User: A leucine sits among acidic residues at this site on bacterial chorismate mutase. How does my antibody Fv meet it?

Target: MPTDDDTERARSLLAGMRASIDNIDAAIVYMLTERFRCTETVSRLKAEHDLPSADLVREAEQADRLRGLADEAGFSPDFAEAYLRFVIDHVMRHHDAIAAGETGVDLVRRSEHHHPNAI

Starting design: VH: QVQLVESGPALVKPTQTLTLTCSFSGFSLTNRDVILSWIRQPPGKALEWLALILAKGSKYYSSSLKTRLTISKDTSKSQVVLTMTNMDPVDTATYYCARLTKDGEHGAVGIDLWGRGTLVTVSS VL: QPVLTQPPSASGTPGQRVTISCSGSSSLIRNSDMSWYQQVPGTAPKLLIYGDKYRASGVPDRFSGSKSATSASLAISGLQSEDEADYYCAAIGYSLYNPVVFGGGTKLTVL

Backbone model:
């Protein structure tokens, strides 16, 4: 039968782990935000300069790089590739919305400042 | 001379495994802008993409057939090999080896080289 | 599964201009480089157009390609009897899981 002290230590440990997860989730959201801003810039540059819409070799190289990083970190390479597939699919939906002239169908709001430390 | 030549059996029984070899010449698979692919065409029907392999060895498969397909390359023999398991009469088709190349001038990709194709009949 | 739709047939007389359409979802068309292939019966396909509008080497300039929001088009001006063939559009580079998507093909008859 666990003591009240054992249960209280478990609750404290659990709260600490949940706080860490919340902080990590926040960091992930901000990193995804910056990634989407970069890919949005790439999409606009392709359109402005009449560059090809697709780059199959580059996309495969991205997948390989991410799988390699996952392997080095002790994380599932298959999961890392699934993450990239999900992100790319959503970039394509956003690109389609811009091409159709829709506004407010964004994964990322347009920043008024280019620096992360601005207001 | 730049070319692709398919080789393999003309006749396969249902449930057997098909192995097709594409021998290529006049270009290198070490060029990162070059991709080799297998495409099939059932008699009187449309072209269907099966698989591709990139210069660095990354492989991609048609999602409907991926459990049955394996693509590999042997750079020393200038060959790409497709294996397709559990053959069925609906898999009767002409099988093409094809090259996708990223154009240096425009950066766009086309299927710019095709083998003559090899007819594979799947029949009891 | 992404789909490209072509009319099953088209026809024209010598000297005429014909167009062959290739339609798909906005996502498929916008995120792909469109290409066109000619297949004379009994032979392998031959690249005509890649990157939406660029002619492959050796292809006469009477062949041209274009792309809009939901379709691609192949135009053949000055139609000749040797243009009688099957024509396929393809979307290249949509994704790593659908890197090549073919249309159903169009049989062009020269009357």
């Amino acid at each position: 039968m666990p003591t009240d002290d054992d249960t209280e230590r478990a609750r404290s440990l659990l709260a600490g782990m949940r706080a860490s997860i919340d902080n990590i989730d926040a960091a992930i959201v901000y990193m995804l935000t910056e990634r989407f801003r970069c890919t949005e810039t790439v999409s606009r540059l392709k359109a402005e300069h009449d560059l090809p819409s697709a780059d199959l070799v580059r996309e495969a190289e991205q997948a390989d790089r991410l799988r390699g990083l996952a392997d080095e970190a002790g994380f599932s390479p298959d999961f890392a590739e699934a993450y990239l597939r999900f992100v790319i699919d959503h970039v394509m939906r956003h690109h389609d919305a811009i091409a159709a002239g829709e506004t407010g169908v964004d994964l990322v709001r347009r920043s008024e400042h280019h620096h992360p430390n601005a207001i | 001379q730049v070319q692709l030549v398919e080789s393999g059996p003309a006749l396969v029984k249902p449930t057997q495994t098909l192995t097709l070899t594409c021998s290529f010449s006049g270009f290198s698979l070490t060029n990162r802008d070059v991709i080799l692919s297998w495409i099939r065409q059932p008699p009187g029907k449309a072209l269907e993409w099966l698989a591709l392999i990139l210069a660095k060895g990354s492989k991609y498969y048609s999602s409907s057939l991926k459990t049955r397909l394996t693509i590999s390359k042997d750079t020393s023999k200038s060959q790409v090999v497709l294996t397709m398991t559990n053959m069925d009469p609906v898999d009767t088709a002409t099988y093409y080896c094809a090259r996708l190349t990223k154009d240096g001038e425009h950066g766009a990709v086309g299927i710019d080289l095709w083998g003559r194709g090899t007819l594979v009949t799947v029949s009891s | 599964q992404p789909v490209l739709t072509q009319p099953p047939s088209a026809s024209g007389t010598p000297g005429q201009r014909v167009t062959i359409s290739c339609s798909g979802s906005s996502s498929l068309i916008r995120n792909s480089d469109m290409s066109w292939y000619q297949q004379v019966p009994g032979t392998a396909p031959k690249l005509l157009i890649y990157g939406d509008k660029y002619r492959a080497s050796g292809v006469p300039d009477r062949f041209s390609g274009s792309k809009s929001a939901t379709s691609a088009s192949l135009a053949i001006s000055g139609l000749q009897s040797e243009d009688e063939a099957d024509y396929y559009c393809a979307a290249i580079g949509y994704s790593l899981y659908n890197p090549v998507v073919f249309g159903g093909g169009t049989k062009l008859t020269v009357l």

Reply: All structures and binding effects here come from computation rather than measurement. Numbering is sequential along each chain; binder residues carry VH or VL, and unprefixed residues are the target's.

That leucine, Leu56, lies against VH Ile35 and VL Pro99. Another hydrophobic residue, Met92, meets VL Asn31 and VL Tyr94. Salt bridges join VH Arg32 to Glu61, VH Lys102 to Asp55, and VL Lys53 to Asp50. Each trial is compared with the parent, the best design so far.

User: What does VH Leu54Tyr do?

Reply: This CDR-H2 leucine rests on Val57 and Ala60. The mutation is predicted to boost binding and is carried forward. Tyrosine contacts Leu56 and Ala60 and hydrogen-bonds to the Leu56 backbone. That bond, impossible for a leucine side chain, probably helps here, as may a new salt bridge between VL Arg30 and Asp96.

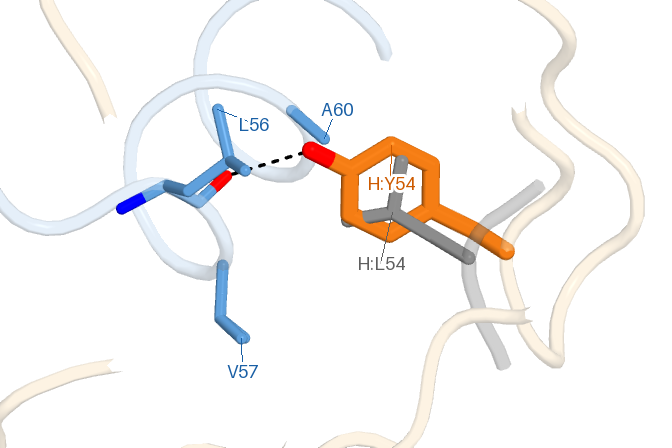
VH Leu54Tyr, with the old side chain gray, the new one orange, and target Leu56, Val57 and Ala60 blue. Here and below, any dashes link polar atoms that lie close in one sampled model; a bond that most other predictions lack is treated as absent in the text.

User: And VH Gly107Pro + VL Ser27Ala + VL Leu96Ile + VL Pro99Tyr?

Reply: The glycine grazes Pro52, the serine hydrogen-bonds to Asp96, the leucine contacts Glu59 and Ala60, and the proline meets Leu56. The combination is computed to be strongly unfavorable. No reliable pose emerges, so contacts cannot identify the cause.

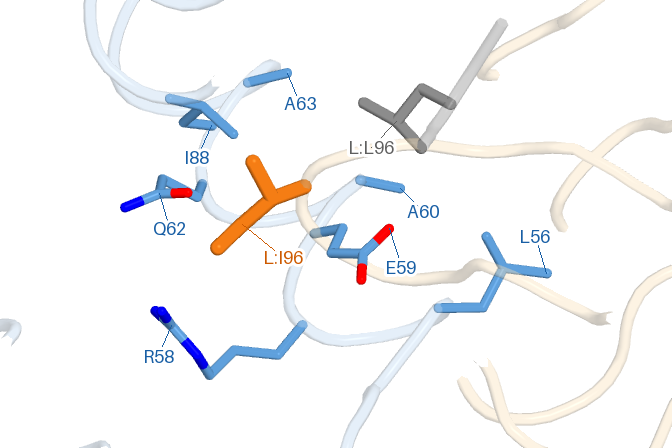
VL Leu96Ile, laid onto the parent's pose, near target Glu59 and Ala60.

User: What about VH His106Tyr + VL Ser32Thr + VL Leu96Glu?

Reply: The histidine skims Pro52, the serine skims Ser53 and Ala54, and the leucine lies against Glu59 and Ala60. This variant is expected to be a much weaker binder. Its placement is uncertain, though a glutamate near Glu59 could be repelled.

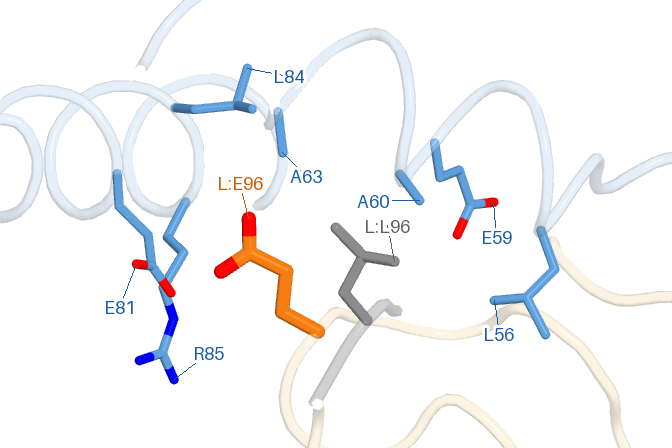
VL Leu96Glu, laid onto the parent's pose, near target Glu59, Ala60 and Glu81.

User: How does VL Ser27Ile + VL Asp33Ile + VL Tyr94Val fare?

Reply: The serine hydrogen-bonds to Asp96 and the aspartate to the backbone of Ser53 and Ala54, while the tyrosine rests on Met92. These mutations are predicted to diminish binding sharply. There is no dependable structure, but isoleucine side chains cannot supply those hydrogen bonds, which may contribute.

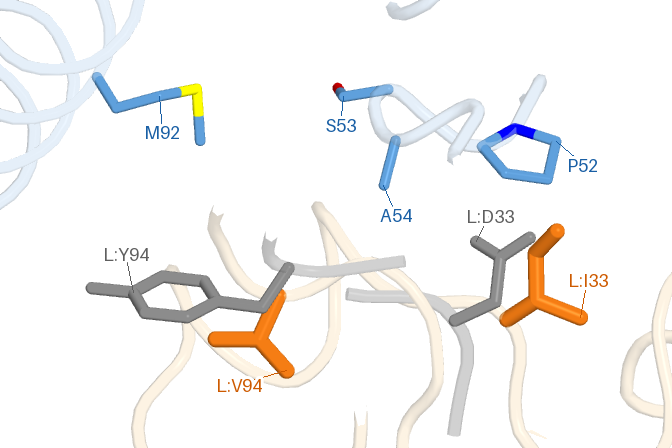
VL Asp33Ile + VL Tyr94Val with target Pro52, Ser53, Ala54 and Met92.

User: And VL Gly93Ala + VL Tyr94Val + VL Leu96Met?

Reply: In CDR-L3, the glycine brushes Ala54, Leu56 and Glu59, the tyrosine meets Met92, and the leucine meets Glu59 and Ala60. A far weaker binder is expected. Without a trustworthy pose, crowding at the glycine and loss of the aromatic ring remain only possible causes.

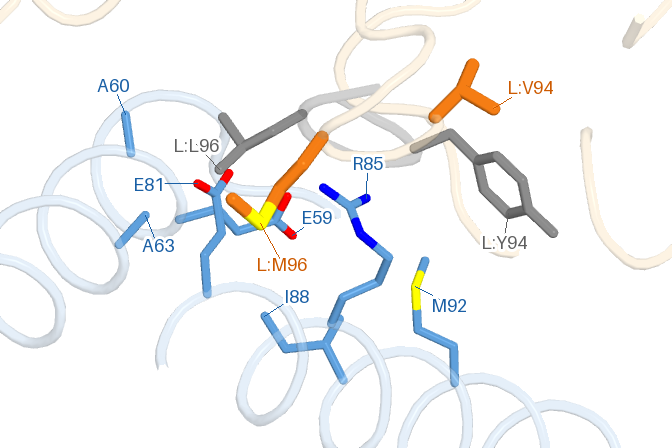
VL Leu96Met + VL Tyr94Val with target Glu59, Ala60 and Met92.

User: What happens with VH Tyr54Leu + VH Thr101Pro + VH Val109Phe + VL Asn31Ser?

Reply: The tyrosine holds Leu56 and Ala60, the threonine has no lasting contact, the valine grazes Leu56, and the asparagine touches Met92. Predicted binding is essentially unchanged, so the parent stays. Phenylalanine reaches Asp55 and Val57, perhaps offsetting the lost tyrosine hydrogen bond and serine's fainter contact with Met92.

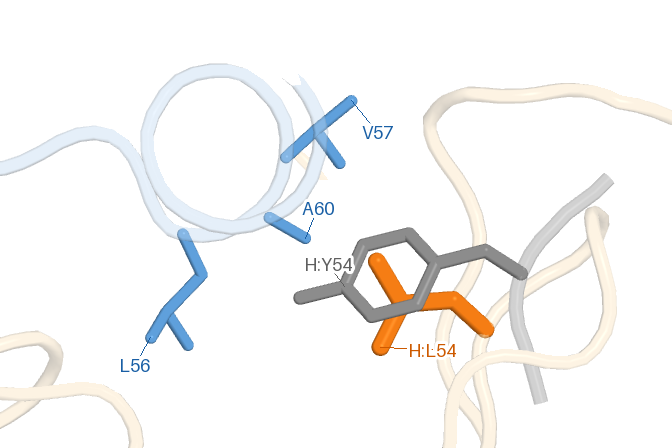
VH Tyr54Leu with target Leu56, Val57 and Ala60.

User: And VH Ile35Tyr + VL Arg30His + VL Asp33Ala + VL Pro99Ala?

Reply: The isoleucine and proline contact Leu56, the arginine pairs with Asp96, and the aspartate bonds to the Ser53 and Ala54 backbone. This set is computed to be highly unfavorable. No convincing pose results; disturbing several anchors together may be responsible.

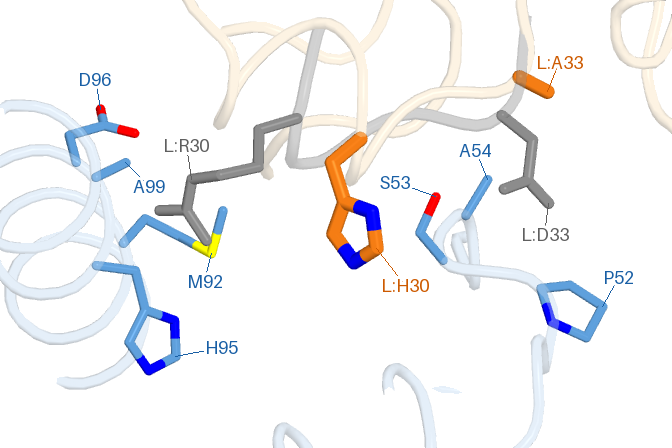
VL Arg30His + VL Asp33Ala with target Ser53, Ala54, Met92 and Asp96.

User: What about VH Leu52Gln?

Reply: This CDR-H2 leucine only brushes Leu56. The mutation is predicted to diminish binding. Glutamine touches Leu56 just as lightly, but VH Tyr54 loses its hydrogen bond and VH Lys102 its packing against Asp55 and Val57. A polar group beside this hydrophobic patch probably unsettles its neighbors.

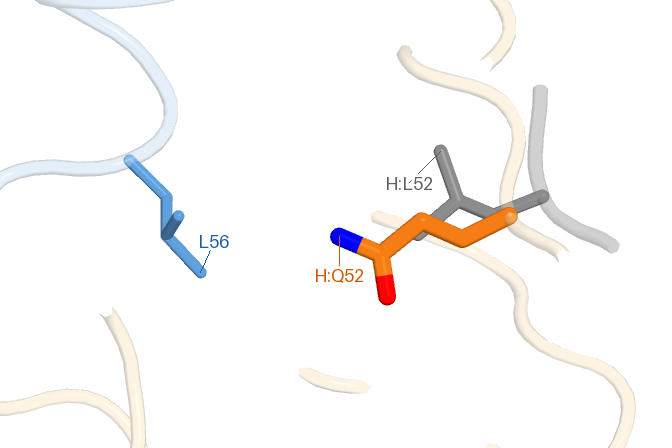
VH Leu52Gln beside target Leu56.

User: How about VH Tyr54Leu + VL Asn31Ser + VL Asp33Thr + VL Ser95Ile?

Reply: The tyrosine bonds to Leu56, the asparagine touches Met92, the aspartate bonds to Ser53 and Ala54, and the serine skims Leu56 and Glu59. The set is computed to be roughly neutral and is not kept. Those hydrogen bonds disappear, but isoleucine covers Leu56, Glu59 and Ala60 and bonds to Glu59 through its backbone, which may compensate.

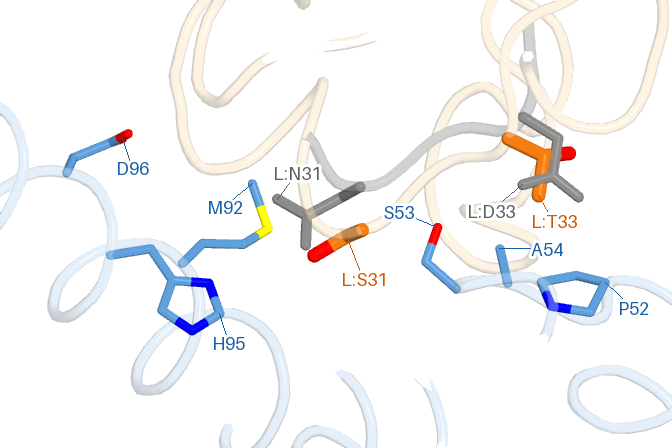
VL Asp33Thr + VL Asn31Ser with target Pro52, Ser53, Ala54 and Met92.

User: And VL Asn31His + VL Met34Ile + VL Ser95Pro + VL Tyr97Phe?

Reply: The asparagine meets Met92, the methionine has no stable contact, and the serine grazes Leu56 and Glu59. The tyrosine hydrogen-bonds to Glu81 and leans on Arg85. This variant is expected to be a stronger binder and becomes the parent.

Histidine adds hydrogen bonds to Asp96 and the Met92 backbone. Proline settles against Leu56, Glu59 and Ala60, and phenylalanine lies along Arg85, Ile88 and Asp89. A closer fit to both helical stretches is the likely reason, though no mutation can be credited alone.

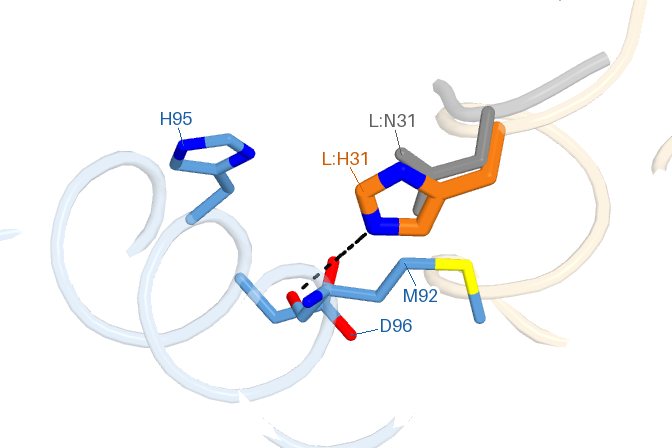
VL Asn31His with target Met92, His95 and Asp96.

User: What does VH Tyr60Phe + VL Ser32Ala + VL Asp33Glu do?

Reply: The tyrosine brushes Ala60 and Ala63, the serine brushes Ser53, and the aspartate contacts Pro52 and bonds to the Ser53 backbone. Together the mutations are computed to be unfavorable. Phenylalanine rests on Ala60 and alanine stays peripheral. Glutamate touches Pro52 and Ala54 but loses the hydrogen bond, perhaps because it is too long for this loop.

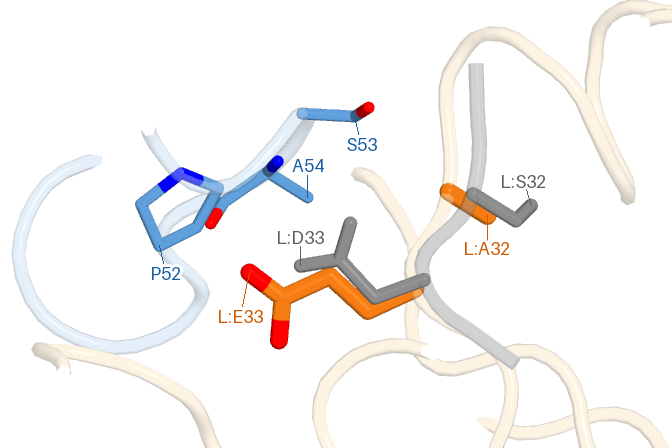
VL Asp33Glu + VL Ser32Ala with target Pro52, Ser53 and Ala54.

User: And VH Tyr54Phe + VL Lys53Glu + VL Phe97Leu + VL Pro99Leu?

Reply: The tyrosine bonds to Leu56, the lysine pairs with Asp50, the phenylalanine spans Arg85, Ile88 and Asp89, and the proline grazes Leu56. A weaker binder is expected. VH Phe54 and VL Leu99 both contact Leu56, but the hydrogen bond and salt bridge vanish, and VL Leu97 makes no lasting contact. Any of these losses could contribute.

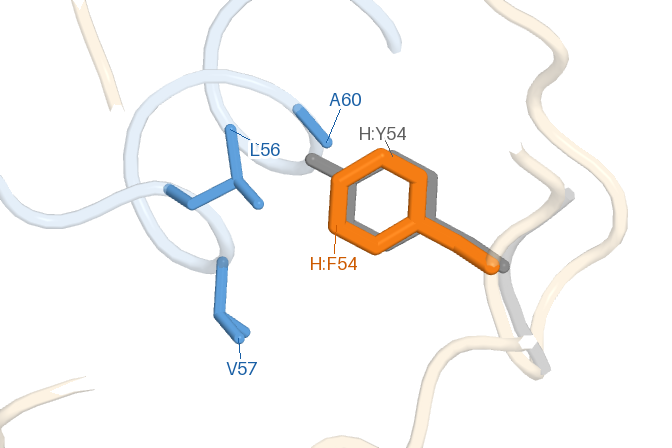
VH Tyr54Phe with target Leu56, Val57 and Ala60.

User: What about VH Tyr54Leu + VH Val109Phe + VL Ser27Lys?

Reply: The tyrosine bonds to the Leu56 backbone, the valine rests on Leu56, and the serine bonds to Asp96. The combination is predicted to boost binding and becomes the parent. Leucine touches Val57, phenylalanine spreads from CDR-H3 across Asp55, Leu56 and Val57, and lysine lies against Met92 while forming a salt bridge with Asp89. The broader packing and new charge pair plausibly outweigh the lost hydrogen bonds.

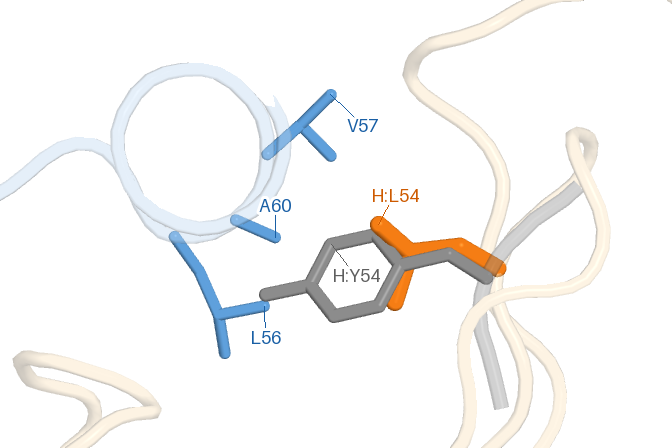
VH Tyr54Leu beside target Leu56, Val57 and Ala60.

User: How does VH Arg32Ile + VL Ser26Val + VL Tyr94Phe + VL Pro95Leu fare?

Reply: The arginine pairs with Glu61 and the serine bonds to Asp96. The tyrosine contacts Ala54, Glu59, Ile88 and Met92, and the proline Glu59 and Ala60. The set is predicted to diminish binding. CDR-L3 largely keeps its packing, but isoleucine merely touches Val57, and valine Asp96. Depriving two acidic residues of polar partners is the likely cost.

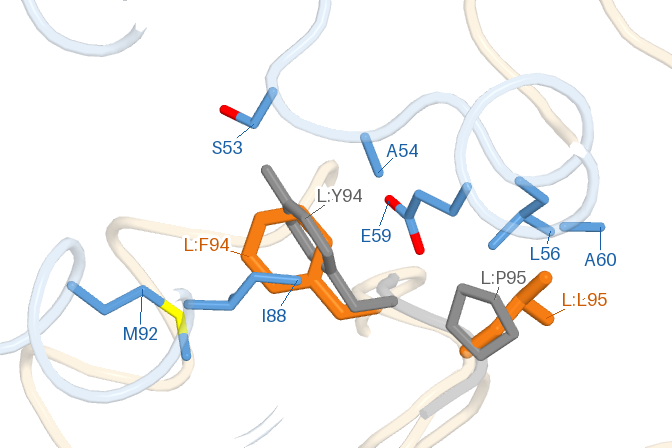
VL Tyr94Phe + VL Pro95Leu with target Leu56, Glu59, Ile88 and Met92.

User: And VL His31Trp + VL Ile92Phe + VL Pro95Met + VL Phe97Gln?

Reply: The histidine bonds to Met92 and Asp96, the isoleucine skims Ala54 and Leu56, and the proline meets Glu59 and Ala60. The phenylalanine covers Arg85, Ile88, Asp89 and Met92. This trial is computed to be unfavorable. Tryptophan keeps the Asp96 bond but not the one to the Met92 backbone, VL Phe92 grazes Ala54, methionine shifts to Ile88 and Met92, and glutamine disengages. The lost bond and aromatic packing may explain it.

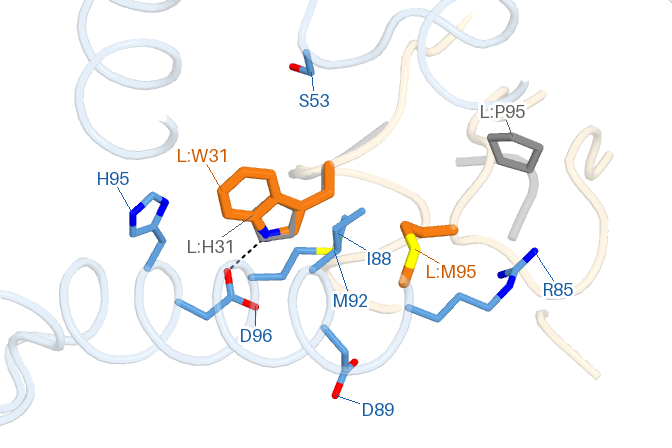
VL His31Trp + VL Pro95Met with target Ile88, Met92, His95 and Asp96.

User: Which design is best overall?

Reply: It is the start with VH Val109Phe + VL Ser27Lys + VL Asn31His + VL Met34Ile + VL Ser95Pro + VL Tyr97Phe, VH position 54 having returned to leucine. It is expected to be a much stronger binder than the starting design, with moderate confidence in the modelled interface.

Final design: VH: QVQLVESGPALVKPTQTLTLTCSFSGFSLTNRDVILSWIRQPPGKALEWLALILAKGSKYYSSSLKTRLTISKDTSKSQVVLTMTNMDPVDTATYYCARLTKDGEHGAFGIDLWGRGTLVTVSS VL: QPVLTQPPSASGTPGQRVTISCSGSSKLIRHSDISWYQQVPGTAPKLLIYGDKYRASGVPDRFSGSKSATSASLAISGLQSEDEADYYCAAIGYPLFNPVVFGGGTKLTVL

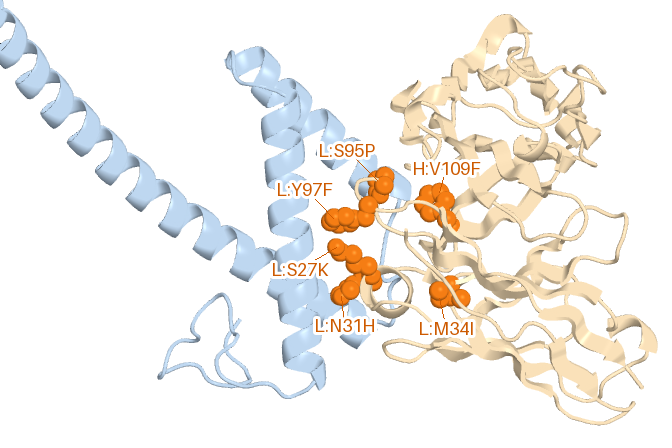
The whole final complex, target pale blue and binder pale orange, with side chains that differ from the start as orange spheres.

User: What does this target want from a binder?

Reply: The predictions favor hydrophobic cover over two patches. Around Leu56, Val57 and Ala60, that means VH Ile35, VH Phe109 and VL Pro95, with nonpolar VH Leu52 alongside. VH position 54 takes tyrosine or leucine, depending on the accompanying mutations. Around Ile88 and Met92, it means the rings of VL Tyr94 and VL Phe97.

They also favor basic or hydrogen-bonding partners for the acidic rim: VH Arg32 for Glu61, VH Lys102 for Asp55, VL Lys53 for Asp50, VL Lys27 for Asp89, and VL Arg30 and VL His31 for Asp96. Short, polar VL Asp33 suits the Ser53 and Ala54 backbone.

They disfavor removing those salt bridges, putting glutamine at VH position 52 or VL position 97, and replacing VL Leu96 or VL Pro99. Of these cautions, only VH Leu52Gln rests on an isolated mutation; the others are inferred from combinations.